Engineer: A tyrosine on one of the target's helices lies against two loops of our nanobody. The target is a GGDEF domain-containing protein from Alcanivorax, possibly just one domain of it.

Target sequence: MSQELQRRRRAIATGLTPYMNEPLLLEAISLWQQTYAERPRFSLQGFVSELCQMFDLGERRHQIHMSLVQAMTLSEQELADDPLAGSEENPAREHPCSQAFEQIMRSLWEGIGARAASQLRLDMAAQLRSNQVGAETRLTMEYWLQAPERPLAPLTLAALRDQLNRTYVLLCERLGPVEADQQLKAAYQNALQTRIDPTALRQLL

Starting nanobody: QLQLVESGGGLVQAGGSMRLSCAASDNINLFNLGWHRQAPGKQRELVAKIESDSIYYADSVKGRFTISRDNTKNTVYLQMNSLKVEDTAVYYCAAKQILLEEYYWGQGTQVTVSS

Numbering runs sequentially along each chain, without an antibody scheme. How do the two meet?

Analyst: Every structure here is computed, and every effect comes from comparing predicted interfaces, not from measurement. That tyrosine, Y168, touches the binder's L30 in CDR1 and I98 in CDR3. The binder's L99 and L100 cover a patch around target Y188 and L205, while its D26 and E102 form salt bridges with target R161 and R202, respectively. Each variant is built on and compared with the reference, the best design so far.

Engineer: Does Q97->I, in CDR3, raise, lower or preserve binding?

Analyst: It lowers predicted binding sharply. Q97 rests against target L205 and hydrogen-bonds to its backbone. An isoleucine side chain cannot make that bond, which may be the cause, but the variant has no reliable pose to inspect.

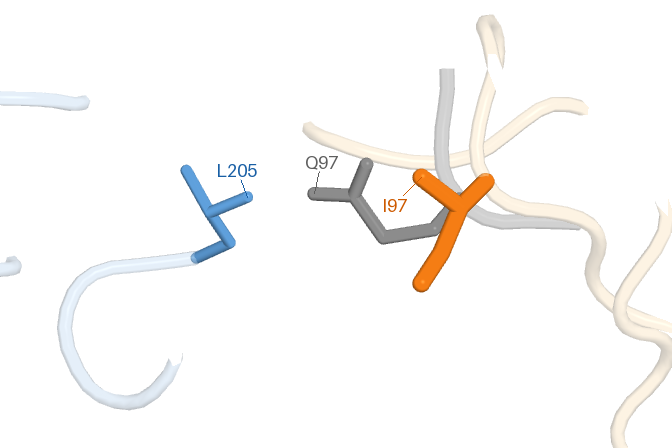
Q97->I overlaid on the reference pose near target L205, with the old side chain gray, the new one orange and the target blue. These views use one predicted model apiece and draw its polar contacts as dashes; the text counts only contacts that most of the models share.

Engineer: Is N27->D, in CDR1, a gain-of-binding variant?

Analyst: No, it is predicted to lose a great deal. N27 hydrogen-bonds to target N165. Aspartate adds a charge and removes the amide donor. Either could matter, though the variant's placement is uncertain.

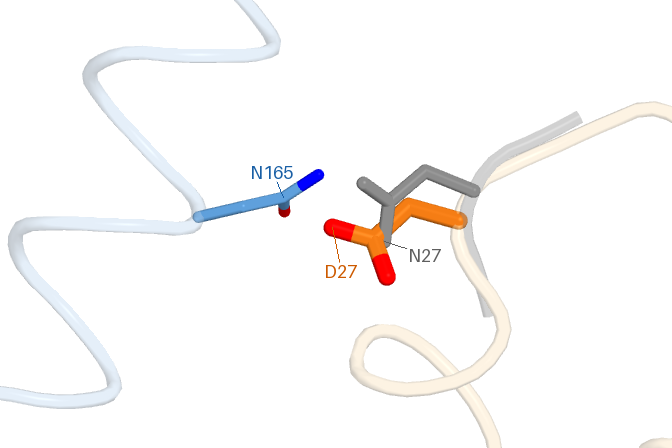
N27->D overlaid on the reference pose, beside target N165.

Engineer: Against the reference, does Q97->L improve binding?

Analyst: No, modelled binding declines steeply, and no dependable pose emerges. Like isoleucine, leucine has no polar group to offer the backbone of target L205.

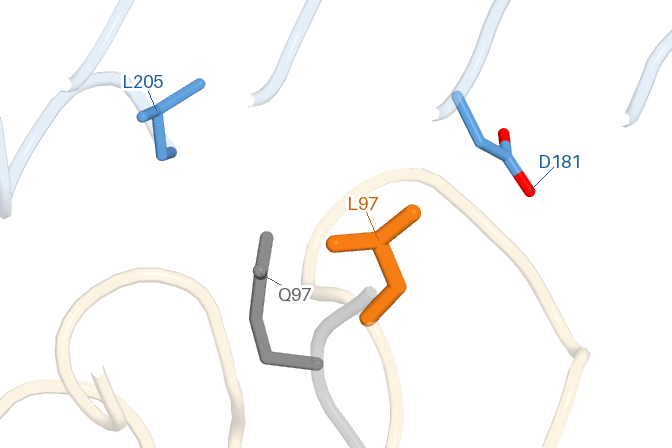
Q97->L with target D181 and L205.

Engineer: Does S52->L, in CDR2, improve recognition of the target?

Analyst: No, predicted recognition worsens. S52 hydrogen-bonds to target D181. Leucine replaces that hydroxyl with nonpolar bulk, but its contacts are too uncertain to settle the cause.

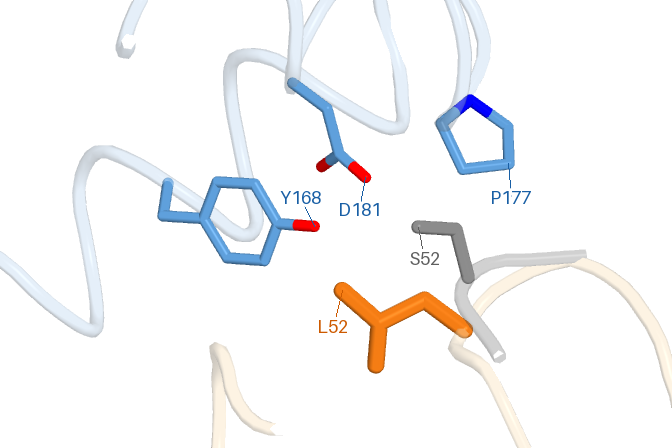
S52->L overlaid on the reference pose, among target Y168, P177 and D181.

Engineer: True or false: S52->I alters binding very little.

Analyst: True, as computed. Isoleucine gives up the bond to target D181 and leans on Y168, which may compensate. Losing the hydroxyl therefore seems insufficient to explain leucine's result, and shape probably matters too. The reference keeps serine.

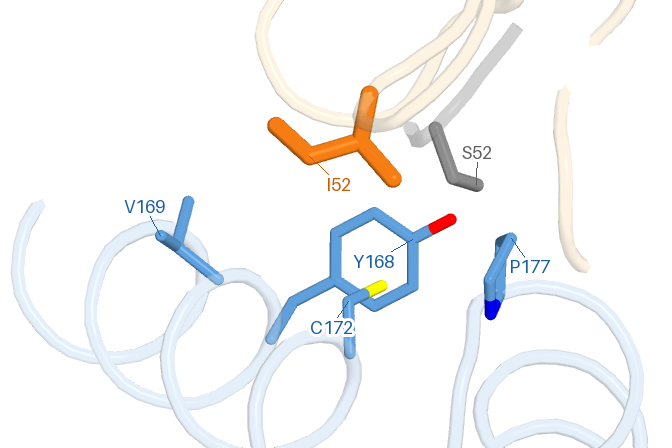
S52->I with target Y168, V169, C172 and P177, the old binder overlaid on the new pose.

Engineer: What do L30->Q in CDR1 and D53->M in CDR2 together do to binding?

Analyst: They lower it greatly in the prediction, leaving no trustworthy pose. L30 nestles against target L164, Y168 and L205, and D53 touches P177. A polar amide plausibly suits that hydrophobic cluster poorly, but this pair cannot separate the two changes.

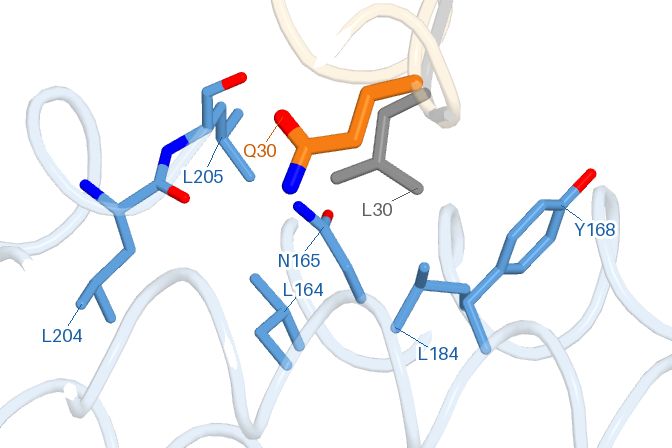
L30->Q overlaid on the reference pose, near target L164, Y168, L184 and L205.

Engineer: Does N29->I, in CDR1, count as a gain?

Analyst: Yes, it gains predicted binding. Asparagine touches only target N165, whereas isoleucine also reaches Y168. More nonpolar surface against the ring likely helps, even though binder L30 loses contact with L205. This variant becomes the reference.

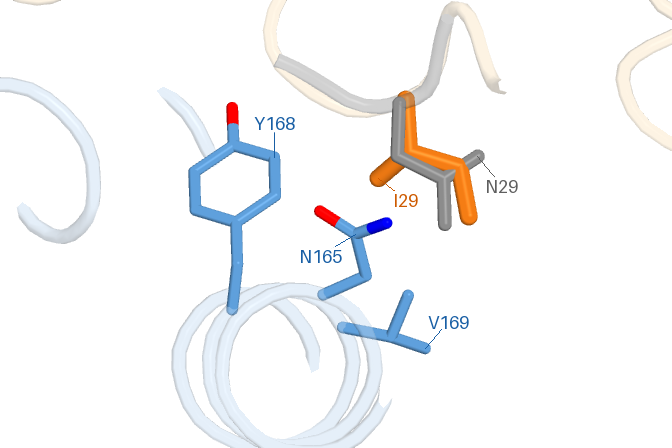
N29->I with target N165, Y168 and V169.

Engineer: Does I29->D with Q97->N bind better than that reference?

Analyst: No, expected binding is on a par, so neither is kept. D29 touches target V169 instead of N165 and Y168, while binder N27 settles against N165. N97 loses glutamine's packing against target L205 but retains the backbone bond. A shorter amide seems tolerable there, although the two effects could offset each other.

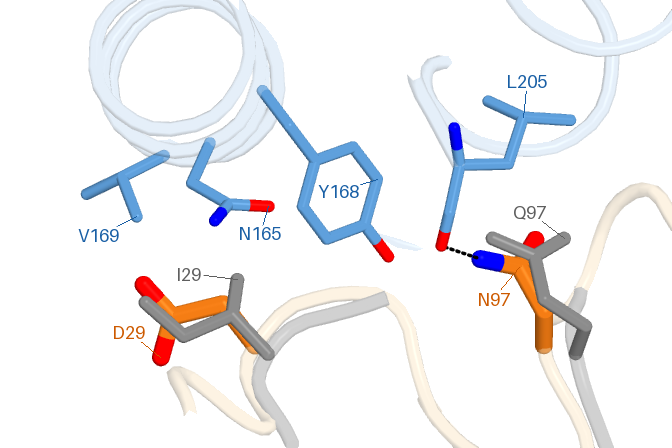
I29->D and Q97->N with target N165, Y168, V169 and L205.

Engineer: Does I29->L with D53->M confer better recognition?

Analyst: Yes, modelled recognition improves, and both enter the reference. L29 keeps target N165 and trades Y168 for R161. D53 lies against target V178 in the outgoing reference, while methionine meets V169 and C172, suitable partners for a flexible nonpolar chain. Binder N27 also picks up R161, and S52 picks up Y168. Neither change can take the credit alone.

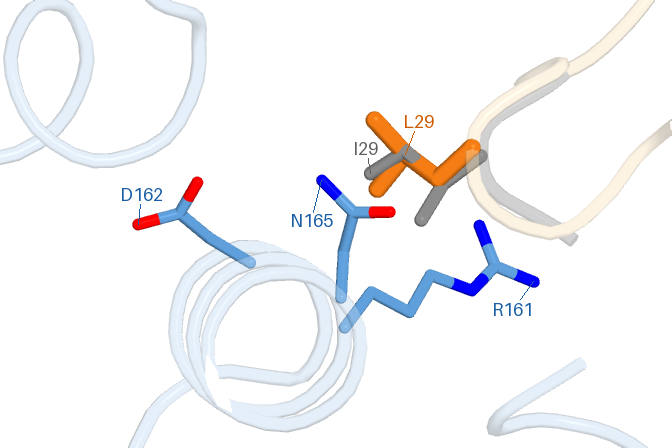
I29->L with target R161, D162 and N165, the old binder overlaid on the new pose.

Engineer: True or false: M53->G with L99->I, in CDR3, makes little difference.

Analyst: False; predicted binding improves, making this the reference. Glycine gives up methionine's contacts and only grazes target P177. I99 meets the same target residues as leucine: L184, K185, Y188 and L205.

Those contacts do not explain the gain, but others shift. Binder L29 gains Y168 and V169, and S52 gains V178, while N27 and L29 leave R161 and L30 leaves L164. The loops may sit better as a whole, through either change or both.

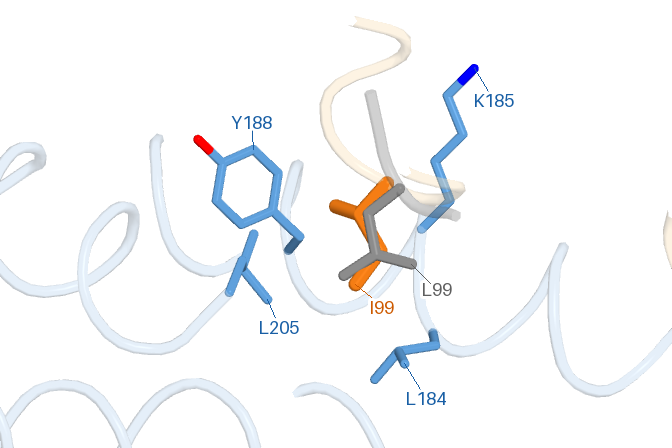
L99->I with target L184, K185, Y188 and L205.

Engineer: Does N27->I raise binding, lower it or leave it alone?

Analyst: It lowers computed binding. By now N27 only brushes target N165, as does isoleucine, so the local contacts say little. Binder I98 loses its contact with Y168, which suggests an indirect effect.

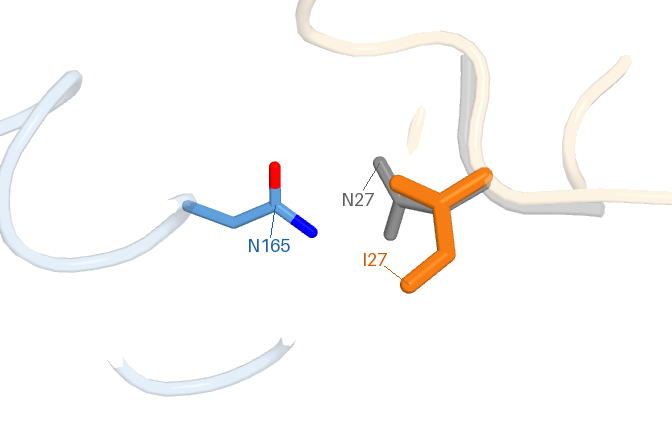
N27->I beside target N165.

Engineer: Should E102->Q, in CDR3, be considered a gain?

Analyst: No, it loses predicted binding. E102 forms a salt bridge with target R202, whereas glutamine finds no lasting partner. The two side chains are similar in size, so the negative charge is probably what counts.

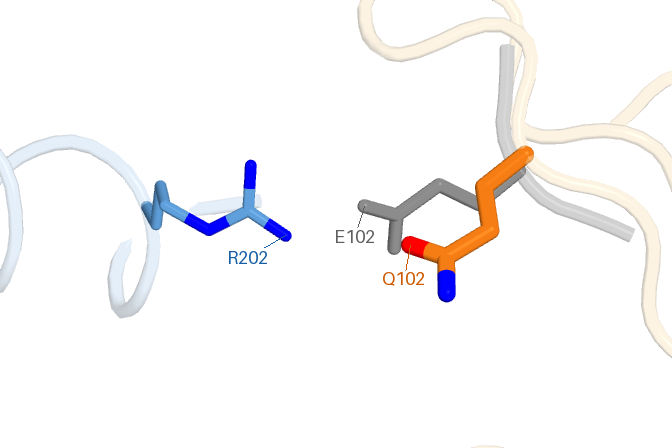
E102->Q beside target R202.

Engineer: Compared with the reference, does G53->A with I98->V bind better?

Analyst: No, binding is expected to decline. Alanine sits more firmly against target P177, and the shorter valine touches D181 instead of Y168. Trading an aromatic neighbour for a charged one looks unfavorable for a nonpolar side chain, but the loss of glycine's flexibility could also contribute.

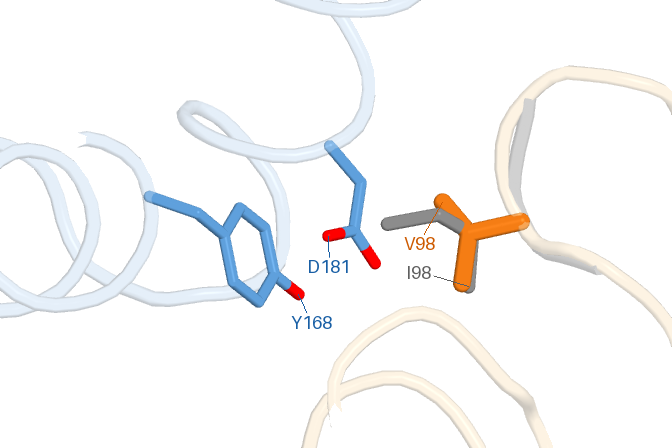
I98->V with target Y168 and D181.

Engineer: Does Q97->W improve recognition?

Analyst: No, recognition worsens in the prediction. Tryptophan keeps the bond to the backbone of target L205 and adds packing against Y188, R202 and L205. However, binder I99 loses L205, and L100 loses Y188 and R202. The large ring appears to displace its neighbours, even though L30 regains L205.

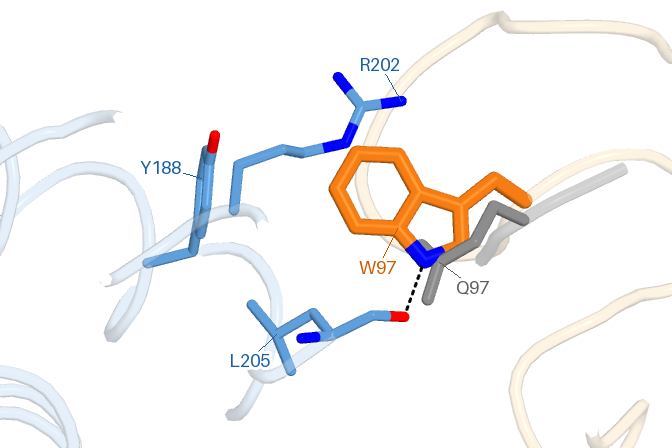
Q97->W with target Y188, R202 and L205.

Engineer: True or false: on the present reference, Q97->I has little effect.

Analyst: False; modelled binding deteriorates, though less steeply than on the starting design. Isoleucine loses the backbone bond and only skims target R202 and L205. Binder E101 also loses a salt bridge to K185. Binder L30 reaches L205 and Y104 hydrogen-bonds to R202, apparently without making up the difference.

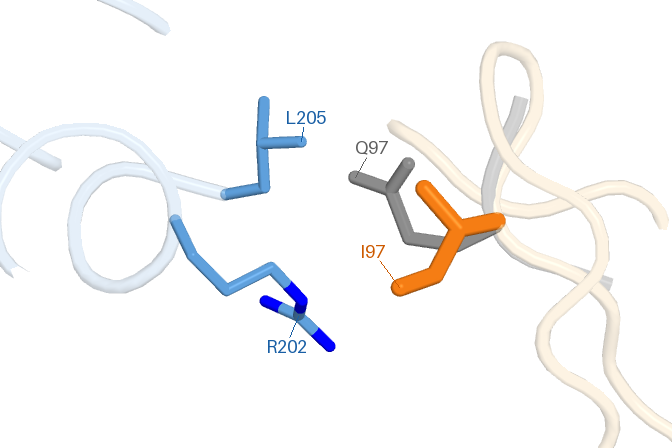
Q97->I with target R202 and L205.

Engineer: Do D26->E and L29->W, both in CDR1, raise, lower or preserve binding?

Analyst: They lower predicted binding by a wide margin. E26 still pairs with target R161. W29 keeps N165 and V169 but loses Y168, while binder L30 regains L164. The bulky ring or the longer acid may strain the fit, but the contacts do not clearly account for so large a drop.

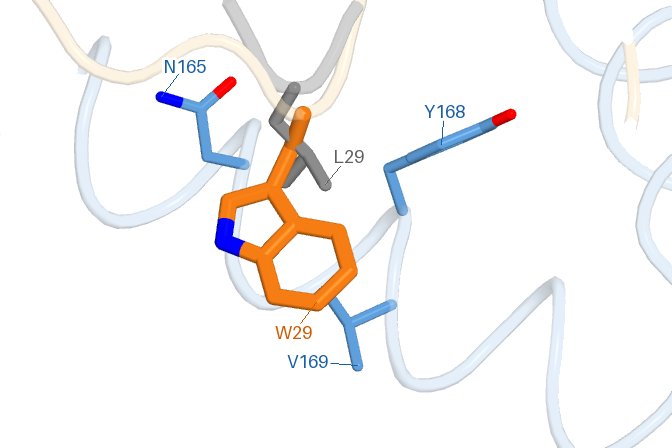
L29->W with target N165, Y168 and V169.

Engineer: Which design ranks best overall?

Analyst: The one carrying N29->L, D53->G and L99->I relative to the start. Its predicted binding is far better than the starting design's, and its interface is modelled with confidence.

Its sequence: QLQLVESGGGLVQAGGSMRLSCAASDNILLFNLGWHRQAPGKQRELVAKIESGSIYYADSVKGRFTISRDNTKNTVYLQMNSLKVEDTAVYYCAAKQIILEEYYWGQGTQVTVSS

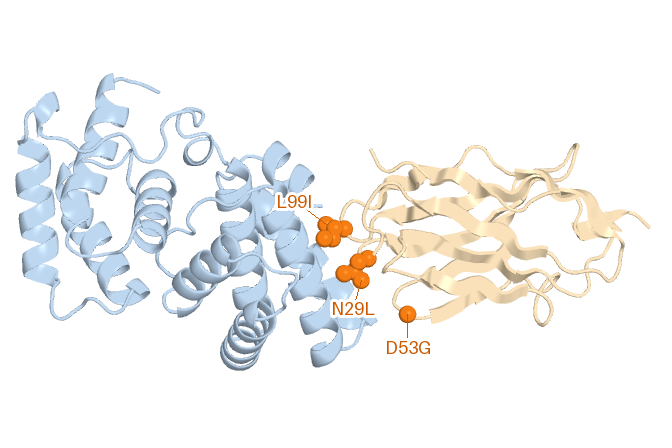
The whole final complex, with the target pale blue, the binder pale orange and the side chains that differ from the start as orange spheres.

Engineer: What does this target want from a binder?

Analyst: The predictions favor medium-sized aliphatic side chains on two patches. Binder L29, L30 and I98 gather around target Y168, while I99 and L100 cover Y188 and L205. Polar contacts complete the interface: the binder's acidic D26, E101 and E102 pair with target R161, K185 and R202, and an amide at 97 bonds to the backbone of L205. Elsewhere on the binder, they favor asparagine at 27 and accept serine or isoleucine at 52. Glycine at 53 belongs to the best combination, though its own share is unknown.

They disfavor isoleucine, leucine or tryptophan at 97, aspartate or isoleucine at 27, leucine at 52, and removing the charge at 102. Glutamine at 30, valine at 98 and tryptophan at 29 are suspect too, but only on the evidence of paired changes. Added bulk should be judged by the contacts its neighbours lose as well as by those it makes.